An antibody Fv against an ArsR/SmtB family transcription factor

Our starting design was an antibody Fv whose heavy chain (HC) and light chain (LC) sat together across several helices and adjoining loops of the target, an ArsR/SmtB family metalloregulator from Chloroflexota. Every structure and outcome here was computed, and none was measured in an assay.

The target sequence was: MESEQYEECLMLLKAVADESRLRMVGLMSERAYTVSEMANVFNLTEPTVSHHVSKLHAAGLLRLRMEGNQRFYSINEKRLATLKAYVNGIEKLPTRAEKAKLDTAWIEALEWSEADKKVLRDYTANGKLTQLPVKTAKFLVVLKWLLTKFEPGTHYTEKQVNAILGSAHEDFATLRRSMVDYGYMRRERGGGDYWLTPEDEKSS

The starting design was: VH: QVQLVQSGAEVKKPGASVKVSCKASGYGSTDLLIHWVRQAPGQRLEWMGWIELGDVGIKYSQKFQGRVTITRDTSASTAYMELSSLRSEDTAVYYCAGLNLKSEDVYTIVYWGQGTLVTVSS VL: DIQMTQSPSTLSASVGDRVTITCRASQSIEDNLAWYQQKPGKAPKLLIYDATNLHSGVPSRFSGSGSGTEFTLTISSLQPDDFATYYCQQDYSQSITFGQGTKVEIK

This is the structural model for those sequences.
């Protein structure tokens, strides 16, 4: 079990470790809901539901679909399956005392080039960045690895983006700016809404 | 081996725009990071920006931001650089120059186009 | 931007001479320095990357040394093909910059 997988497992478990959030996962597995709809179902305020939805979404457990002014949230079934797989093998997760070798196993398991894996080996420890690469080609590898933590077609608030990137490195603002400036992420004017650049926009 | 072939020389008037193409071919050409660099007569090389041929990544030099537009056509393995509001100071040879993002040990520009002379005169 | 300053600007030498060109960075760039050769009307050609590594196909008479702010390109025995202009380039920052060049001329 790799160091990044341990951190991912812990993050996913924390995201669902709340009575309201567990019930919302069950509800959103049936169909997509707005915050207002869930507030009515659970007899909670909209700010309370929005808080819980933001936590689930930052963990990658939700998909966000925009229809006009409305935000519809549904379960990300791939991410839920990942959580189920971790729980099924929970007794085999490594302790904090077992590691240095496991720290790179997740890199070796990637279906990435050896060049990219070498960069990840050099710039990560314990599933986190040890420093930001200065050379462009190496920095792009790191950014692309971090981009895999975001779901295509899903929208994020700036706070949600910062939380995801901050789990990897303290300078999440530099990472966020670079992802937007380089065109890997889009941002709405005003900076409140972020999403991965769609695959079909890679050709122009 | 990767080859970069650029479009031909251009003569432009001040205030016009120019668009230079850079076609990549050969093994590994889909993994290129393409820089645009210019060299005015008797001057040093000056970086303008870069673009990925196989992904969305792009960055502009602050000096040229607002006047330069770098684009690509992935299916044609071609990068483009367009410079607008041309001035006589923009007379230079414009190069596309690249590196293979999947090279393990060489993260430096290796491949160069032949250069495109752009002359800006009244 | 990191400024790159080369010396000398022009150098006259004969075939067989040992030639040394220096490049100074305005701040430490560690070993993130490349050397290029450029002949009139032609694109630059990579000689040395990461300060000391000889690029494939480049003759062994070329060598690079230095780190931090001070770098040197050496041609151990100048050949007729080596009369050209040489540029250093830093890639320590994501805004790459080049030196002003050193022209090596026949004496």
């Amino acid at each position: 079990m790799e160091s990044e997988q341990y951190e991912e497992c812990l993050m996913l478990l924390k995201a669902v470790a709340d009575e309201s959030r567990l019930r919302m996962v069950g509800l959103m597995s049936e169909r997509a809901y707005t915050v207002s709809e869930m507030a009515n179902v659970f007899n909670l305020t909209e700010p309370t539901v929005s808080h819980h939805v933001s936590k689930l979404h930052a963990a990658g457990l939700l998909r966000l679909r925009m229809e006009g002014n409305q935000r519809f949230y549904s379960i990300n079934e791939k991410r839920l399956a990942t959580l189920k797989a971790y729980v099924n093998g929970i007794e085999k997760l490594p302790t904090r005392a077992e590691k240095a070798k496991l720290d790179t196993a997740w890199i070796e398991a990637l279906e990435w080039s050896e060049a990219d894996k070498k960069v990840l080996r050099d710039y990560t420890a314990n599933g986190k960045l040890t420093q930001l690469p200065v050379k462009t080609a190496k920095f792009l590898v790191v950014l692309k690895w971090l981009l895999t933590k975001f779901e295509p077609g899903t929208h994020y608030t700036e706070k949600q983006v910062n939380a995801i990137l901050g789990s990897a490195h303290e300078d999440f603002a530099t990472l966020r700016r670079s992802m937007v400036d380089y065109g890997y992420m889009r941002r709405e004017r005003g900076g409140g809404d972020y999403w991965l650049t769609p695959e079909d926009e890679k050709s122009s | 081996q990767v080859q970069l072939v650029q479009s031909g020389a251009e003569v432009k008037k001040p205030g016009a725009s120019v668009k230079v193409s850079c076609k990549a071919s050969g093994y590994g050409s889909t993994d290129l990071l393409i820089h645009w660099v210019r060299q005015a007569p008797g001057q040093r090389l000056e970086w303008m920006g870069w673009i990925e041929l196989g992904d969305v990544g792009i960055k502009y030099s602050q000096k040229f931001q607002g006047r330069v537009t770098i684009t690509r056509d992935t299916s044609a393995s071609t990068a483009y650089m367009e410079l607008s509001s041309l001035r006589s100071e923009d007379t230079a040879v414009y190069y596309c120059a690249g590196l293979n993002l999947k090279s393990e040990d060489v993260y430096t520009i290796v491949y160069w186009g032949q250069g495109t002379l752009v002359t800006v005169s009244s | 931007d990191i400024q790159m300053t080369q010396s000398p600007s022009t150098l006259s030498a004969s075939v067989g001479d040992r030639v040394t060109i220096t490049c100074r960075a305005s701040q430490s760039i560690e070993d993130n320095l490349a050397w290029y050769q450029q002949k009139p009307g032609k694109a630059p050609k990579l000689l040395i990357y990461d300060a000391t590594n000889l690029h494939s196909g480049v003759p062994s008479r070329f060598s690079g040394s230095g780190s931090g702010t001070e770098f040197t390109l050496t041609i151990s025995s100048l050949q007729p093909d080596d009369f050209a202009t040489y540029y250093c380039q830093q890639d320590y920052s994501q805004s790459i910059t080049f030196g002003q060049g050193t022209k090596v001329e026949i004496k």

Binder residues carry HC or LC and are numbered sequentially along each chain; unprefixed residues are the target's.

HC W50 lay against T136, L140 and Y182, while HC D55 formed salt bridges with K144 and K202. In the third HC loop, HC Y107 rested on A137 and K138. The LC gathered around V134 and K135, with LC D50 and LC D91 both pairing with that lysine. Each mutant was built on the running best and compared with it.

For the binder carrying HC D55→N/LC D91→N, predicted association was strongly disfavored relative to the start. Asparagine kept the size of each aspartate but removed the charge that had paired with target lysines. No reliable pose emerged, and the two effects could not be separated.

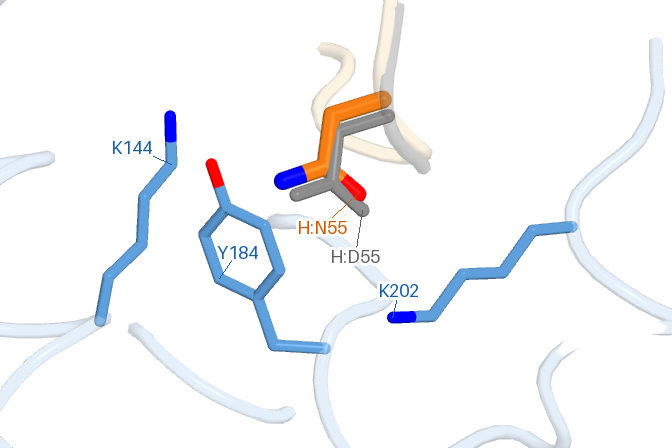
HC D55→N near K144, Y184 and K202, with the old side chain gray, the new one orange and target residues blue. The close-ups each come from a single predicted structure, whose polar contacts are dashed; the text counts only contacts that most of the models share.

HC W50→M/HC K59→Y was predicted to hinder binding severely. Both original side chains had leaned on Y182. Methionine probably could not cover the same surface as the broad tryptophan ring, though the mutant's placement was too uncertain to check.

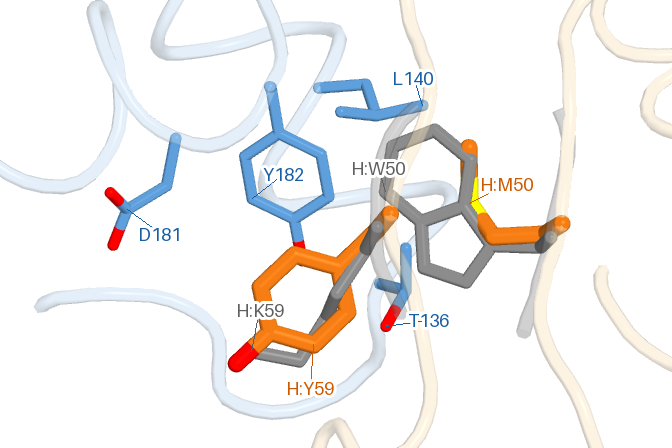
HC W50→M/HC K59→Y beside T136, L140 and Y182.

Under HC D55→S/LC D91→E, computed affinity went up. HC S55 gave up the salt bridges and only grazed Y184. LC E91 still lay against K135, but traded its salt bridge for hydrogen bonds to the backbone and side chain of T136, plausibly through glutamate's longer reach. Nearby, LC S93 and LC Q94 gained hydrogen bonds to the backbone of V134 and P133, respectively. Both replacements were carried forward in the new running best.

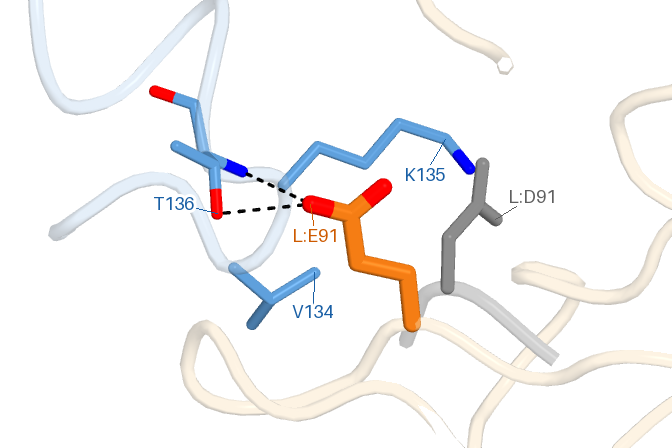
LC D91→E beside V134, K135 and T136.

Carrying HC L99→I/HC Y107→M, the modelled complex appeared far less stable than the running best. The tyrosine had hydrogen-bonded to the A115 backbone and touched V119, A137 and K138; methionine kept only A137. HC I99 lost the leucine's faint contact, and LC E91 let go of T136. The missing ring and hydroxyl seemed a likely cause.

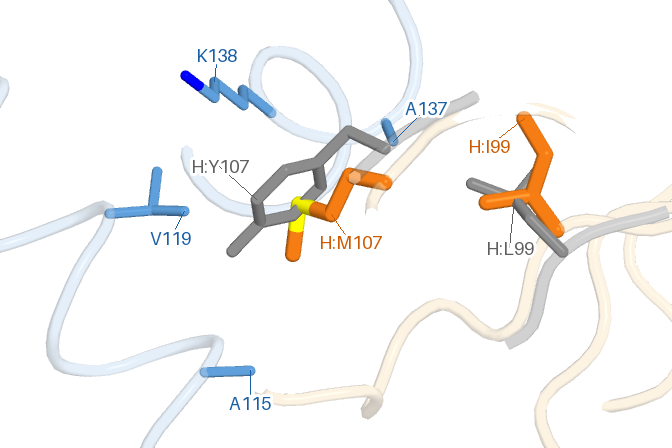
HC L99→I/HC Y107→M near A115, V119, A137 and K138, with the old binder laid onto the new pose.

In the presence of HC K59→V/LC Q94→Y, predicted binding appeared greatly diminished. Valine still touched Y182. The tyrosine reached T136 and Y182, but abandoned glutamine's hydrogen bonds to P133 and V134 and its contact with F139, suggesting that the hold on this target loop mattered.

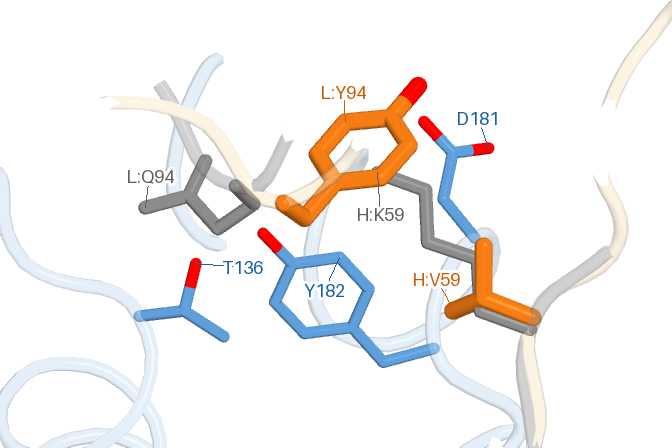
HC K59→V/LC Q94→Y near T136 and Y182, with the old binder laid onto the new pose.

Between the running best and the HC V56→N/HC L99→F mutant, the better predicted binder was by far the running best. Valine had offered Y184 a nonpolar surface, and leucine had just brushed A137. Added polarity at one site or bulk at the other may have been responsible, but there was no dependable pose to consult.

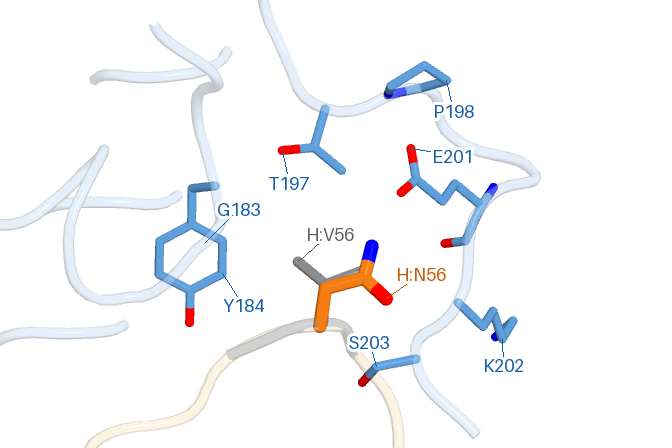
HC V56→N near Y184 and K202, laid onto the earlier design's pose.

For the binder carrying HC E104→I/LC E91→Q, computed association was heavily disfavored. Isoleucine stayed on E114 and A115 and added K118. Glutamine, however, lost the hydrogen bonds to T136, and neighboring bonds to P133 and V134 went too. That hinted that LC position 91 needed the carboxylate as well as the length.

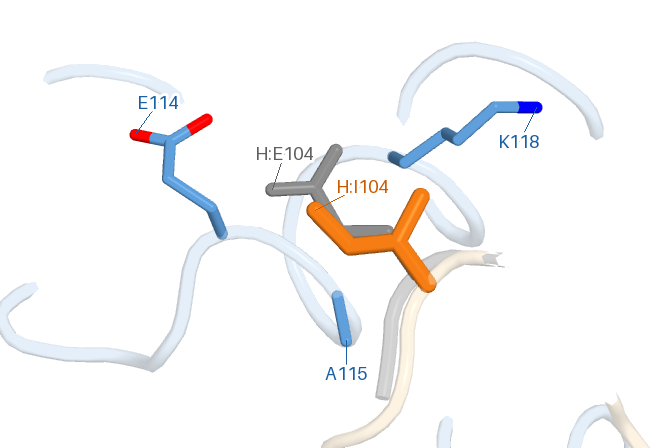
HC E104→I beside E114, A115 and K118.

HC G57→A/HC L99→D greatly hindered modelled binding. The glycine had only skimmed Y182 and Y184, and the leucine A137. With no trustworthy pose for the mutant, such light contacts did not explain the loss.

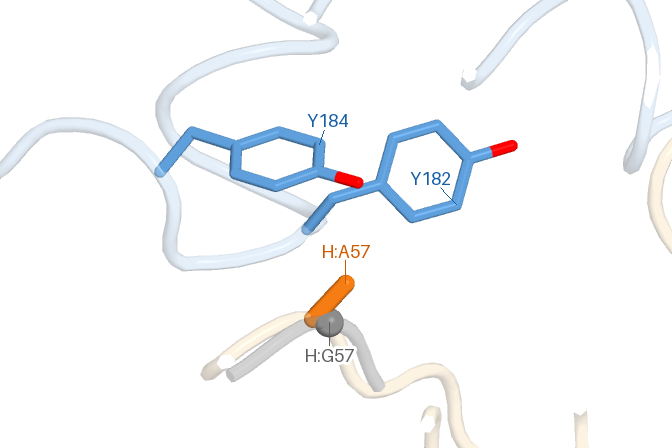
HC G57→A beside Y182 and Y184.

Under LC D50→W/LC Y92→M, expected affinity went down sharply. A bulky neutral ring replaced a salt-bridge partner of K135, and a flexible chain replaced the aromatic ring on V134. Either could have hurt, and the new contacts remained uncertain.

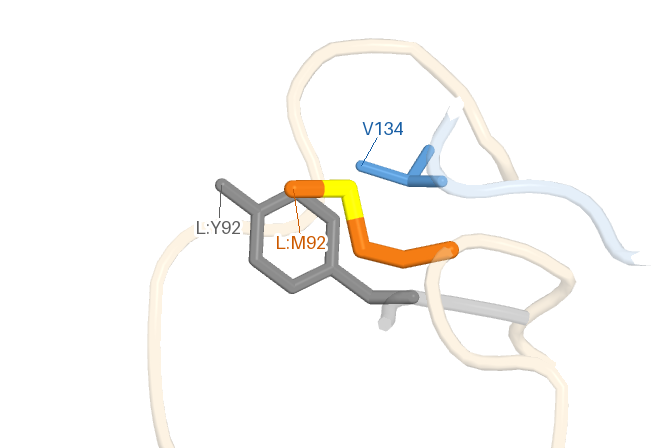
LC Y92→M near V134, laid onto the earlier design's pose.

Carrying HC I58→K/HC E104→F, the modelled complex appeared about as stable as the running best. HC position 58 bonded to Y182 backbone to backbone, which lysine could do as well as isoleucine. Phenylalanine kept A115 and exchanged E114 for K118. Both sites seemed tolerant, but neither replacement was kept.

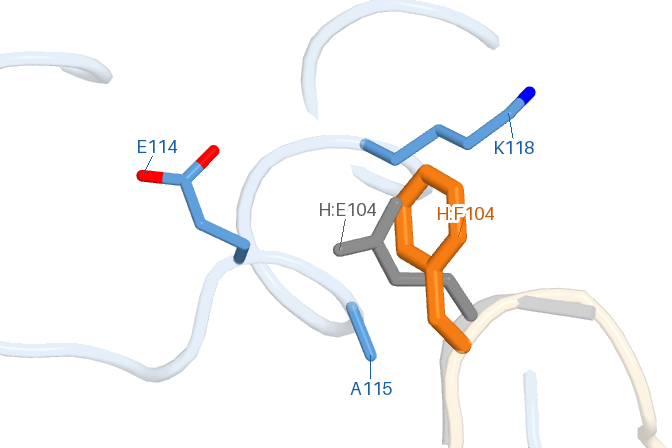
HC E104→F beside E114, A115 and K118.

With HC W50→M/LC E91→F, predicted binding appeared much diminished. No pose could be trusted, but T136 stood to lose on both sides: the tryptophan ring against it was gone, and phenylalanine's side chain could not supply glutamate's hydrogen bonds.

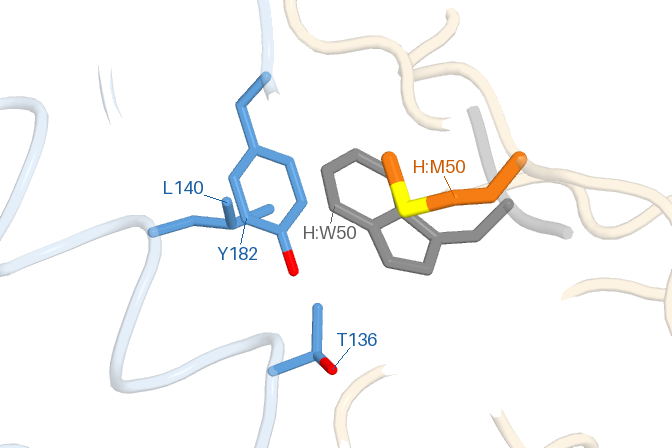
HC W50→M beside T136, L140 and Y182.

Of the running best and the HC L99→R/HC Y107→L mutant, the former was predicted to bind far better. Leucine lacked the hydroxyl that could reach A115, and arginine may have brought unwelcome positive charge near K135 and K138. The mutant could not be placed with confidence.

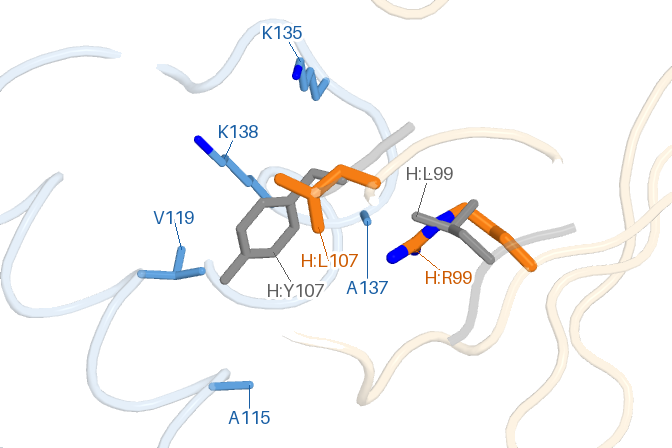
HC L99→R/HC Y107→L near A115, V119, K135, A137 and K138.

For the binder carrying HC Y107→S/LC Q94→F, predicted association was strongly disfavored. Serine was presumably too short to span V119 and K138, while phenylalanine had no polar group to offer the backbone of P133 and V134. Again, the pose was unresolved.

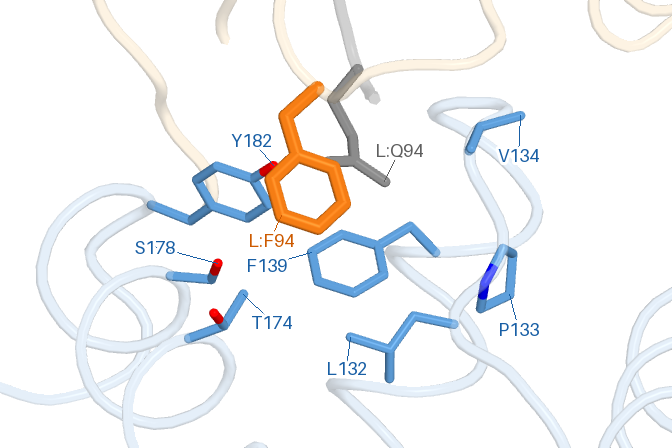
LC Q94→F near P133, V134, F139 and Y182.

HC W50→V/LC N32→Q badly hindered computed binding. Of the tryptophan's contacts, valine retained just a trace of Y182, and LC E91 lost its hydrogen bonds to T136. LC Q32 lay more closely on K135 than asparagine had, apparently without making up the difference.

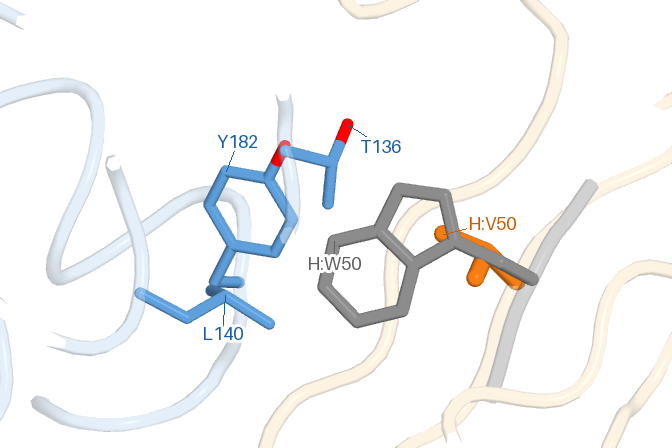
HC W50→V beside T136, L140 and Y182.

Under HC E52→S/HC I58→F, predicted affinity fell steeply. Glutamate had touched L140 and hydrogen-bonded to Y184, whereas the shorter serine made no lasting contact. Phenylalanine preserved the backbone bond to Y182 and added G183, so suspicion fell mainly on the serine.

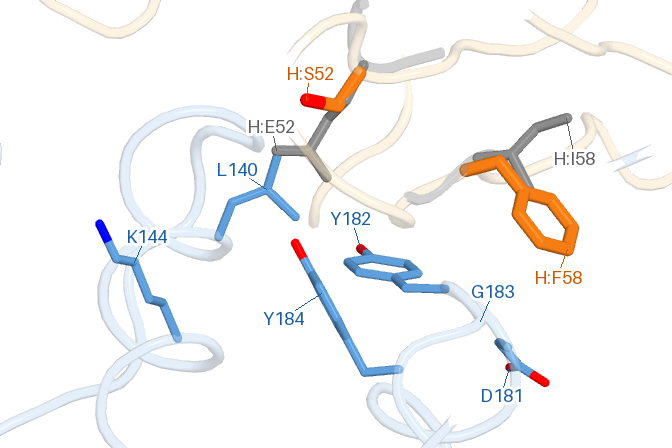
HC E52→S/HC I58→F near L140, Y182, G183 and Y184.

Carrying HC S55→L/HC G57→P, the modelled complex appeared far less stable than the running best. Both small residues had sat at the edge of Y184. Proline might have distorted the second HC loop, or leucine crowded it, but no credible pose settled the matter.

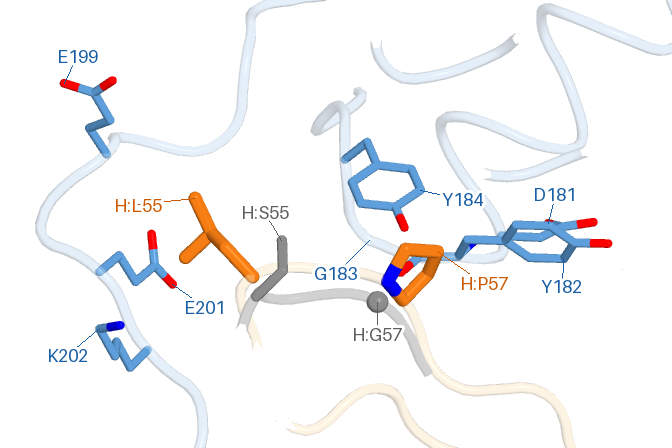
HC S55→L/HC G57→P near Y182 and Y184, laid onto the earlier design's pose.

In the presence of HC T108→E/LC Q94→R, predicted binding appeared enhanced. Where threonine had hardly reached K135, glutamate formed a salt bridge. Arginine kept the hydrogen bond to P133, the backbone pairing with V134 and the contact with F139, and also lay against V134. HC Y107 lost A137 and LC S93 its bond to V134, but the gains apparently outweighed this. Both replacements were kept, and neither could take sole credit.

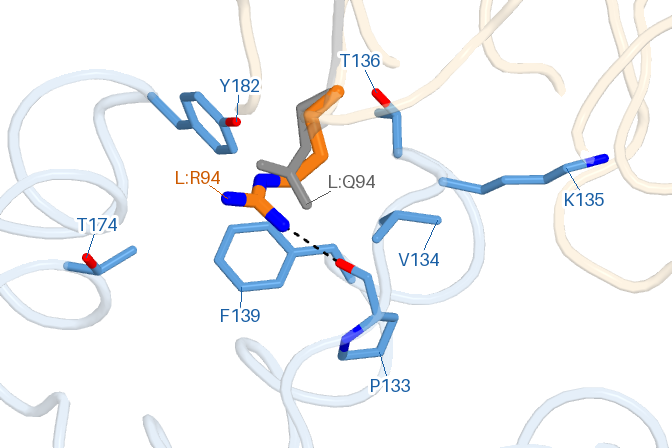
LC Q94→R near P133, V134 and F139.

That mutant was the best design overall, predicted to bind far better than the start. It carried HC D55→S/HC T108→E/LC D91→E/LC Q94→R.

Its sequence was: VH: QVQLVQSGAEVKKPGASVKVSCKASGYGSTDLLIHWVRQAPGQRLEWMGWIELGSVGIKYSQKFQGRVTITRDTSASTAYMELSSLRSEDTAVYYCAGLNLKSEDVYEIVYWGQGTLVTVSS VL: DIQMTQSPSTLSASVGDRVTITCRASQSIEDNLAWYQQKPGKAPKLLIYDATNLHSGVPSRFSGSGSGTEFTLTISSLQPDDFATYYCQQEYSRSITFGQGTKVEIK

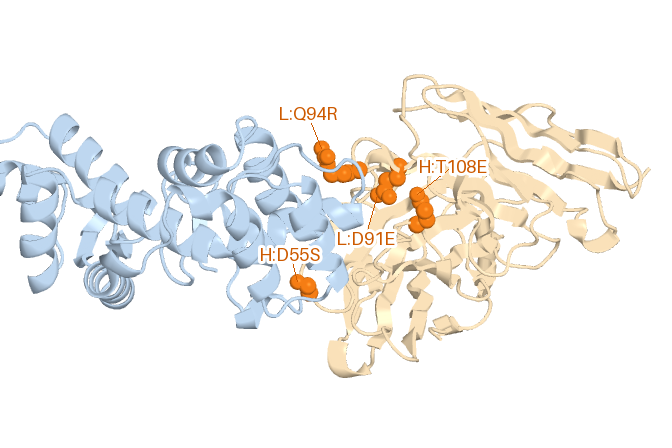
The whole final complex, with the target pale blue, the binder pale orange and side chains that differ from the start as orange spheres.

So what did this target want? Replacements came in pairs, so each preference was an inference. Around K135 and T136, the predictions favored acidic side chains: LC D50 and HC E108 paired with the lysine, and LC E91 hydrogen-bonded to the threonine. At LC position 94, they favored a long, polar side chain, glutamine or arginine, that held the backbone of P133 and V134. They also favored large aromatics at HC W50, over T136, L140 and Y182, and at HC Y107, over V119 and K138, with HC E52 reaching Y184.

There was some freedom at HC positions 58 and 104, and HC position 55 could do without its charge. The things to avoid, by these predictions, were shrinking HC W50, HC E52 or HC Y107, removing the LC acids near K135, and putting an aromatic ring at LC position 94. Mutants altering HC G57 or HC L99 also fared poorly every time, so even those lightly touching residues seemed best left alone.